# Nanobody variants against a Corynebacterium FMN reductase

The target is an LLM-partnered FMN reductase of the CE1759 family from Corynebacterium.

Target sequence: MRSLVIVTAGLSTPSTTRALADTLSTATSAHLHARGDEAQVTVIELRQLAAELALAMTDWLAPTPLLDAAKESLIAADGLIAVSPVFQGSYSGLFKMFFDTLDPHALDGLPTLIAATGGSHRHALVLDYALRPLLNYLHATVVPTGVYQAAEELAAAPEVANPALAARIDRASGELTDLMAARHMHSVL

Starting nanobody, numbered sequentially along the chain: QVQLQESGGGLVQPGGSLRLSCAASGFALRVYIMNWVRQAPGEGREWVSSITARRGDTYYADSVKGRFTIARDNVKNTLYLLMDSLKSDDTAVYYCARDNKGSQEFDEGLFSWGQGTQVTVSS

In silico complex, binder last:
Amino acid sequence: MRSLVIVTAGLSTPSTTRALADTLSTATSAHLHARGDEAQVTVIELRQLAAELALAMTDWLAPTPLLDAAKESLIAADGLIAVSPVFQGSYSGLFKMFFDTLDPHALDGLPTLIAATGGSHRHALVLDYALRPLLNYLHATVVPTGVYQAAEELAAAPEVANPALAARIDRASGELTDLMAARHMHSVL
Amino acid sequence: QVQLQESGGGLVQPGGSLRLSCAASGFALRVYIMNWVRQAPGEGREWVSSITARRGDTYYADSVKGRFTIARDNVKNTLYLLMDSLKSDDTAVYYCARDNKGSQEFDEGLFSWGQGTQVTVSS
Repeated sequence: MRSLVIVTAGLSTPSTTRALADTLSTATSAHLHARGDEAQVTVIELRQLAAELALAMTDWLAPTPLLDAAKESLIAADGLIAVSPVFQGSYSGLFKMFFDTLDPHALDGLPTLIAATGGSHRHALVLDYALRPLLNYLHATVVPTGVYQAAEELAAAPEVANPALAARIDRASGELTDLMAARHMHSVL
Repeated sequence: QVQLQESGGGLVQPGGSLRLSCAASGFALRVYIMNWVRQAPGEGREWVSSITARRGDTYYADSVKGRFTIARDNVKNTLYLLMDSLKSDDTAVYYCARDNKGSQEFDEGLFSWGQGTQVTVSS
């Protein structure tokens, strides 16, 4: 049994960001199952933490039980899938705020898959100029393949499978699973 | 309310041992870097030891390496400092402190503090 934590910063219901997160989670779970293992998935929807994220930045005496529970899931995780919409050319504010609340060693060695959603392919490099540097600073082990999903891909062929995107999802989730299988679980007692 | 309460201090002879406890309430210890910091009479605060959130890696000031051990019990939500081979120089008020921002440098302004417990090592 492997613990897989999903951090998603989508704001709407339904959210294309959450949908991509769910697709990546399902693909990763399928790769684990093929290895004879199982995933226990925990989804952290950052919009549900927004009030406590603000408190964590401004009032250190205020309890943040929902944020603390999310952090506990993350520090016990075997793998992380981190997904943000592109807002103002970068990851979302909620995405950054969540990671700003972690200590610098909170993600040490954690196998991590990064992904983003946006309006067009013009923002695909957001993975490399924004998300990857952030997760690398926190010492996560970020897999080489990131996943970017553009809304224009869905609009162009909403009823037809996107083989390039599907192959990228399969490759990224396989890379995450390989790292999760190689990682030794640390005792946290 | 986030609170930290130290206990277990006292008078001990040189070479003796002591175990300090810090009960935490209003947050889970394991999600924060936790510290022990001491203040001798007439001196500034001196960092003693830290334990990290995820891996539980431990760090010690040179003055206490090999003699002191930081530990935590996540079930009881309690931080410990096990002190062996105590010296007169270890006499101080010992504080438990939560690091609120994960300092790259020791920055007391970014900590939440307990009230402290007195340790006295007398010959």

All structures and binding outcomes here are computed predictions rather than measurements.

## Round 1: V31E and A53H

Looking at V31E in CDR1 with A53H in CDR2, the predicted binding verdict is unfavorable. In the starting design, V31 rests against target K71, E72 and I75, while A53 grazes target I75 and D103. The variant cannot be placed reliably, so its contacts are unknown. Charge repulsion near target E72 and crowding by histidine are both plausible. The starting design remains the incumbent.

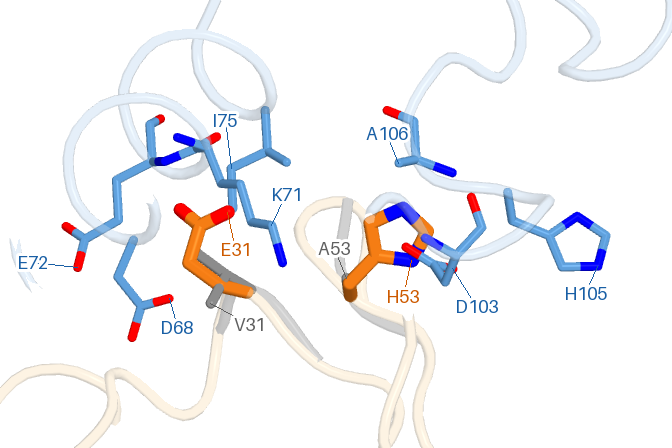
V31E and A53H overlaid on the earlier pose near target K71, E72, I75 and D103, with old side chains gray, new ones orange and target residues blue. These views use one predicted model apiece and draw its polar contacts as dashes; only those that persist from model to model count as bonds in the text.

## Round 2: K101L

Flagging K101L in CDR3: probably tighter than the incumbent, by prediction. Lysine packs against target W60; leucine keeps that contact and adds target M57. Binder I33 also gains contact with target P104. An uncharged, branched side chain likely suits the nonpolar methionine and tryptophan better. K101L is carried forward.

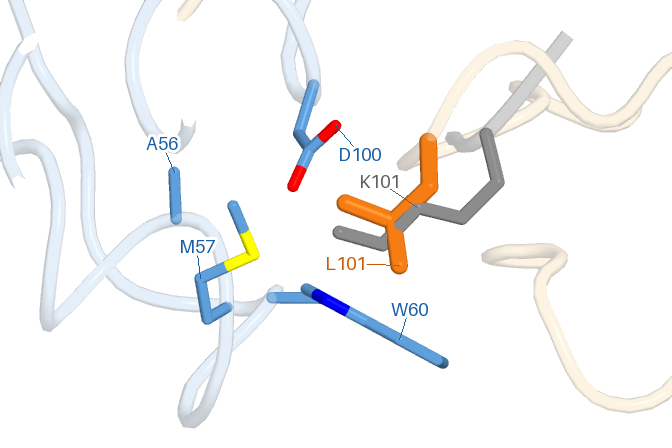
K101L beside target A56, M57, W60 and D100.

## Round 3: Y59H

Per the model, Y59H in CDR2 probably leaves recognition of the target intact. Tyrosine only brushes target H105, and histidine makes no lasting contact, suggesting that little depends on this side chain. The incumbent keeps Y59.

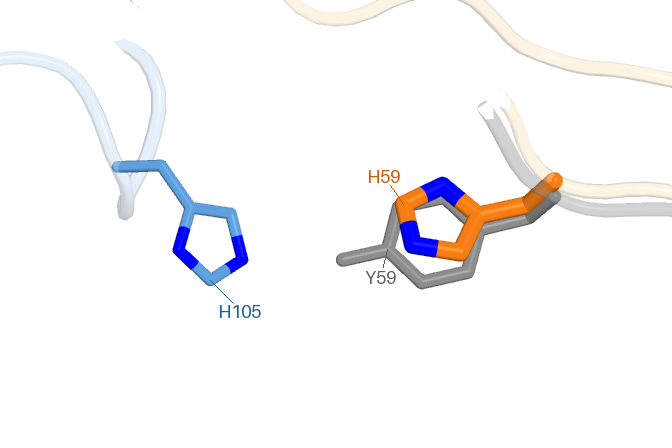
Y59H near target H105.

## Round 4: L101Y

For L101Y in CDR3, the computed binding verdict is unfavorable. Leucine touches target M57 and W60, whereas tyrosine keeps M57 but trades W60 for target D100. Its longer, polar-tipped side chain may fit this patch less well, as lysine's apparently does. L101 stays.

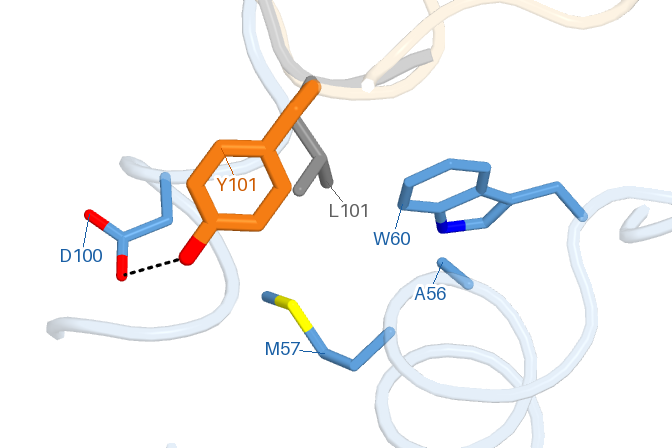
L101Y beside target M57, W60 and D100.

## Round 5: A53T

Flagging A53T in CDR2: modelled as probably tighter than the incumbent. Alanine simply rests against target D103. Threonine also hydrogen-bonds to it through both side chain and backbone, and reaches target I75. Elsewhere, the backbone of binder A28 gains a hydrogen bond to target D68. Pairing a small hydroxyl donor with the D103 carboxylate plausibly explains the gain. A53T joins the incumbent.

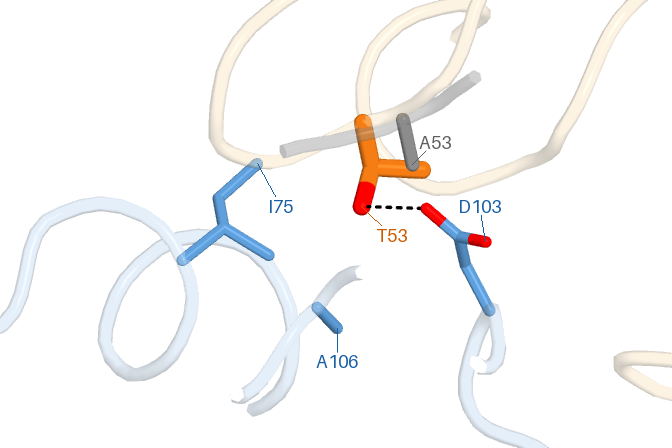
A53T among target I75, D103 and A106.

## Round 6: R30H and L110D

Per the model, R30H in CDR1 with L110D in CDR3 probably impairs recognition of the target. Histidine still touches target E72 but, being mostly neutral, offers less charge complementarity than arginine. Binder L110 lies against target W60, which aspartate hardly reaches. Binder L101 also loses target M57, although Y32 gains packing against target D68. Either substitution could be responsible, and neither is kept.

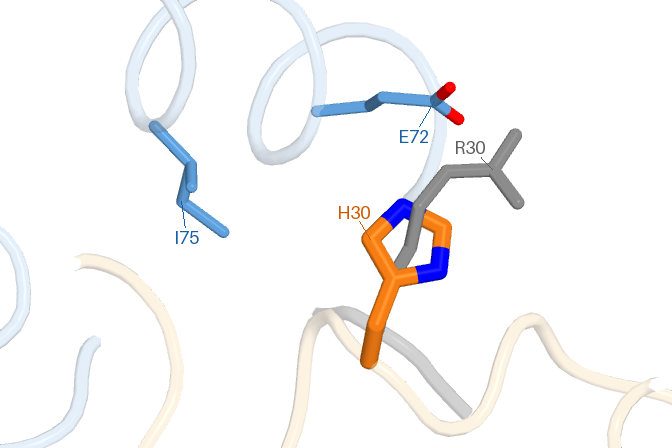
R30H beside target E72 and I75.

## Round 7: I33R and G56A

Looking at I33R in CDR1 with G56A in CDR2, the predicted binding verdict is strongly favorable. The incumbent's I33 contacts target D103; arginine spans both D103 and P104. Binder position 56 has no persistent contact before or after. In CDR3, G102 gains a backbone-to-backbone hydrogen bond with target D100, and L101 exchanges target W60 for T101. Binder Y32 adds packing against target D68.

Arginine may suit this acidic stretch, though no salt bridge appears, while alanine may stiffen CDR2. Their contributions cannot be separated, and both are carried forward.

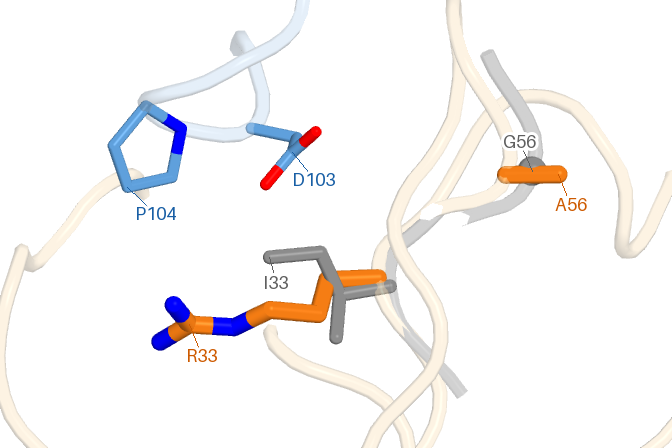
I33R and G56A with target D103 and P104.

## Round 8: Y32Q and G102R

Flagging Y32Q in CDR1 with G102R in CDR3: expected to be far looser than the incumbent. Tyrosine packs against and hydrogen-bonds to target D68, whereas glutamine merely skims target K71. R102 reaches target P104 but lacks glycine's backbone bond to target D100. Packing also shifts around binder V31, R54 and L101. Losing either hydrogen bond could matter, and glycine may permit a loop shape that arginine resists. The incumbent stands.

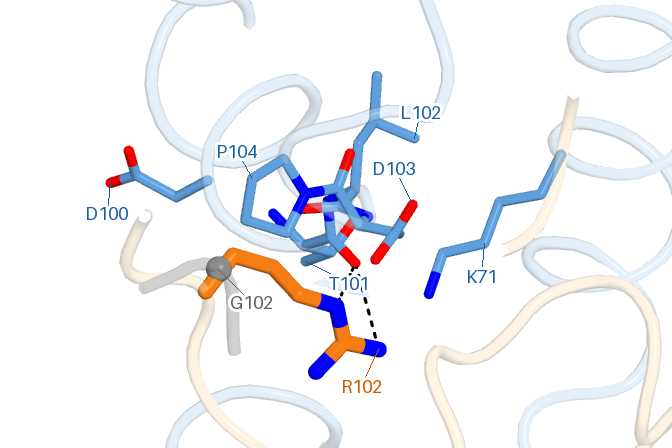
G102R near target D100, T101, D103 and P104.

## Round 9: A28R

Per the model, A28R in CDR1 probably leaves recognition about the same. Alanine has only glancing contact with target D68 and E72. Arginine packs against target D68 and A69, bonds to D68 through its backbone and forms a salt bridge with E72. These added contacts do not explain the flat result; the cost of ordering and desolvating arginine may offset them. A28R is not adopted.

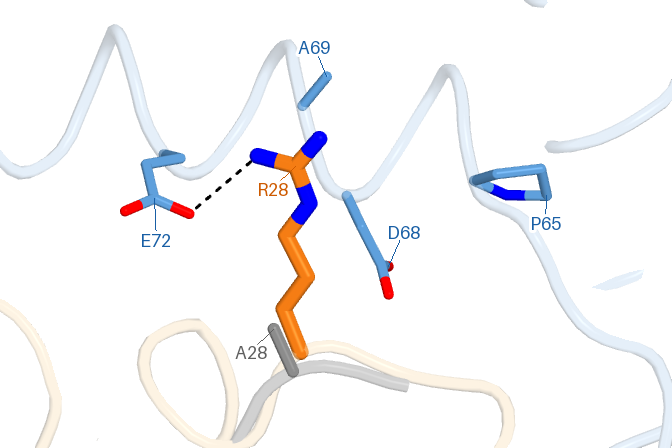
A28R beside target P65, D68, A69 and E72.

## Round 10: R33N and S103V

For R33N in CDR1 with S103V in CDR3, the computed binding verdict is strongly unfavorable. Asparagine retains contact with target D103 but gives up P104 and the positive charge. Serine and valine at binder position 103 both just brush target P104, and binder L101 loses target T101. This fits a role for arginine's reach and charge, but valine could also disturb CDR3. Neither substitution is kept.

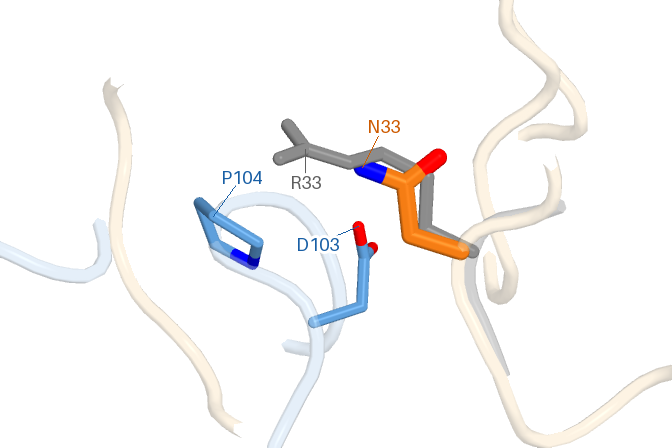
R33N beside target D103 and P104.

## Round 11: R54V

Flagging R54V in CDR2: probably looser than the incumbent, by prediction. Arginine hydrogen-bonds to the target backbone at I75, A77 and D108, and lies against target I75, A106, L107 and L110. Of these, valine keeps only the packing with I75 and A106. Arginine's length and hydrogen-bond donors apparently outweigh any repulsion from nearby target R183. R54 stays.

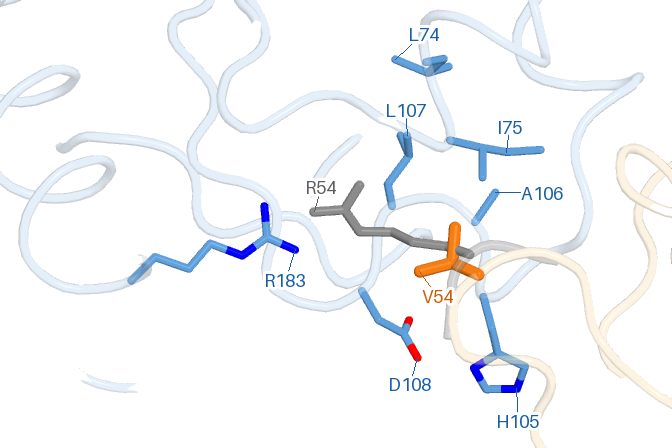
R54V among target I75, A106, L107, D108 and R183.

## Round 12: A28T and F111A

Per the model, A28T in CDR1 with F111A in CDR3 probably enhances recognition of the target. Threonine turns a marginal contact with target D68 into packing and a backbone hydrogen bond, and binder Y32 gains a hydrogen bond to target T64. Binder position 111 only grazes target W60 with either side chain. Since A28R makes similar D68 contacts without benefit, those alone may not explain the gain, and removing the phenylalanine could act indirectly. Both substitutions enter the incumbent.

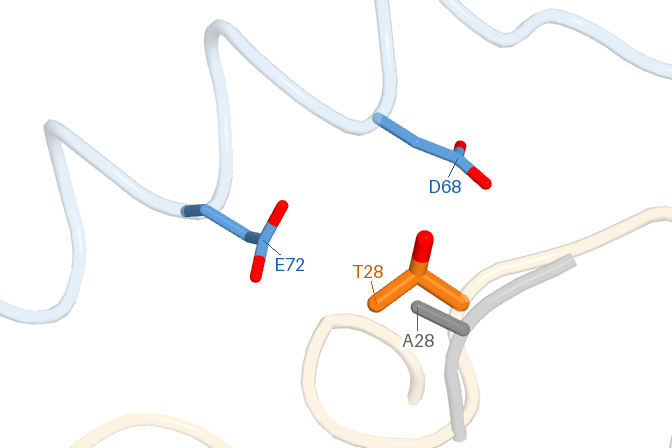
A28T beside target D68 and E72.

## Round 13: V31W and Y32N

Looking at V31W with Y32N, both in CDR1, the predicted binding verdict is strongly unfavorable. V31 sits against the target helix at D68, K71 and E72, while Y32 hydrogen-bonds to target T64 and D68. No reliable pose emerges for the variant. Tryptophan may be too bulky and asparagine too short, but neither effect is isolated. The incumbent is unchanged.

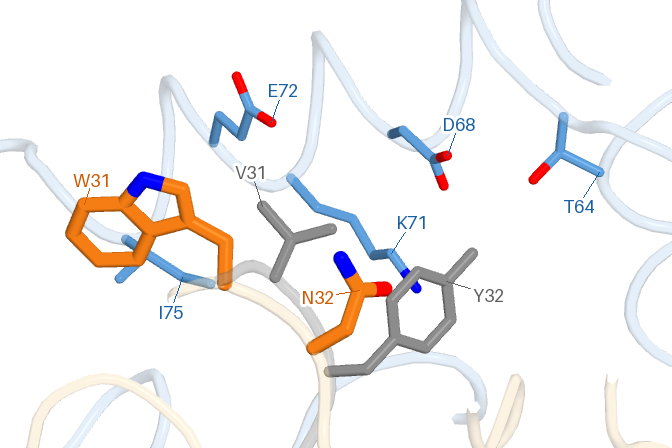
V31W and Y32N overlaid on the earlier pose near target T64, D68, K71 and E72.

## Round 14: R55M

Flagging R55M in CDR2: probably indistinguishable from the incumbent in predicted binding. Arginine packs against target D108 and hydrogen-bonds to its backbone, but sits near the positive target R183. Methionine scarcely touches D108. Lost contact and relieved repulsion may cancel. The incumbent keeps R55.

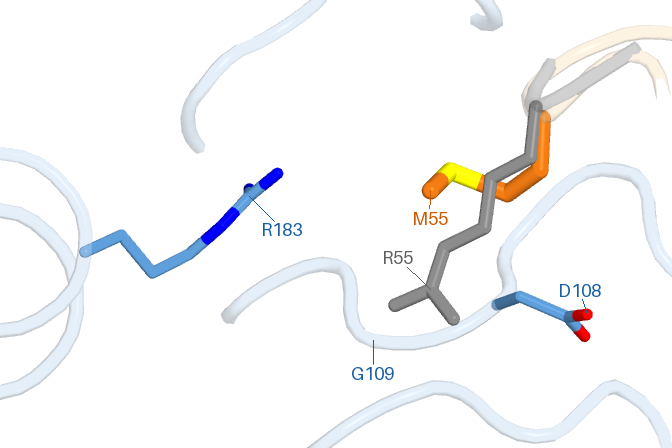
R55M near target D108, G109 and R183.

## Round 15: T53S

Per the model, T53S in CDR2 probably leaves recognition of the target intact. Serine loses packing against target I75 but preserves the hydrogen bonds to target D103. Binder R54 trades bonds to the target backbone at I75 and A77 for one at A106, and binder Y32 loses its bond to target T64. Together with round 5, this suggests that threonine's hydroxyl matters more than its methyl. T53 stays.

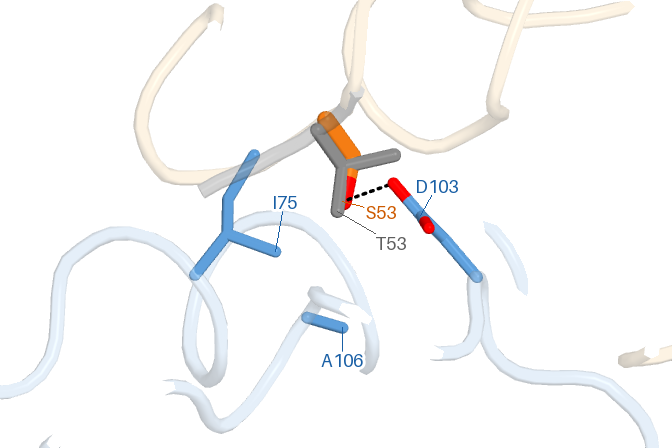
T53S among target I75, D103 and A106.

## The best design and what the predictions favor

The best design carries A28T, I33R, A53T, G56A, K101L and F111A. Its interface is confidently modelled, and its predicted binding is far better than that of the start.

Its sequence: QVQLQESGGGLVQPGGSLRLSCAASGFTLRVYRMNWVRQAPGEGREWVSSITTRRADTYYADSVKGRFTIARDNVKNTLYLLMDSLKSDDTAVYYCARDNLGSQEFDEGLASWGQGTQVTVSS

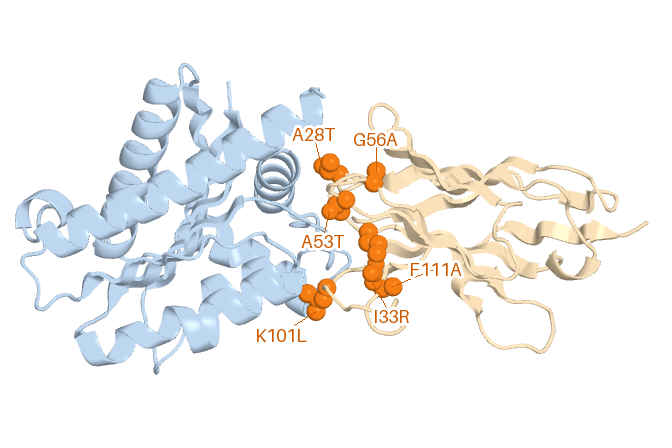
The whole final complex, with the target pale blue, the binder pale orange and side chains that differ from the start as orange spheres.

The clearest preferences come from single substitutions. The predictions favor a small hydroxyl side chain at binder position 53 to pair with target D103, arginine at 54 to reach the target backbone around I75, A77 and D108, and leucine over lysine or tyrosine at 101, beside target M57.

Paired substitutions give less certain guidance. Along the target helix spanning D68 to I75, the favored binder has T28, a positive R30, a compact V31 and a hydrogen-bonding aromatic Y32. Facing target D100 to P104, it has a long, positive R33 and a flexible G102, while its nonpolar L110 meets target W60. Binder A56 and A111 accompany gains without clear contacts of their own. Binder V2, R98 and N100 also engage target W60 or L61, but remain untested.

The predictions argue against shortening binder R54 to valine, and against combinations that put an acidic or bulky residue at 31, a shorter amide at 32 or 33, arginine at 102 or an acid at 110. They tolerate methionine at 55 and histidine at 59, and give no reward for an extra salt bridge from position 28.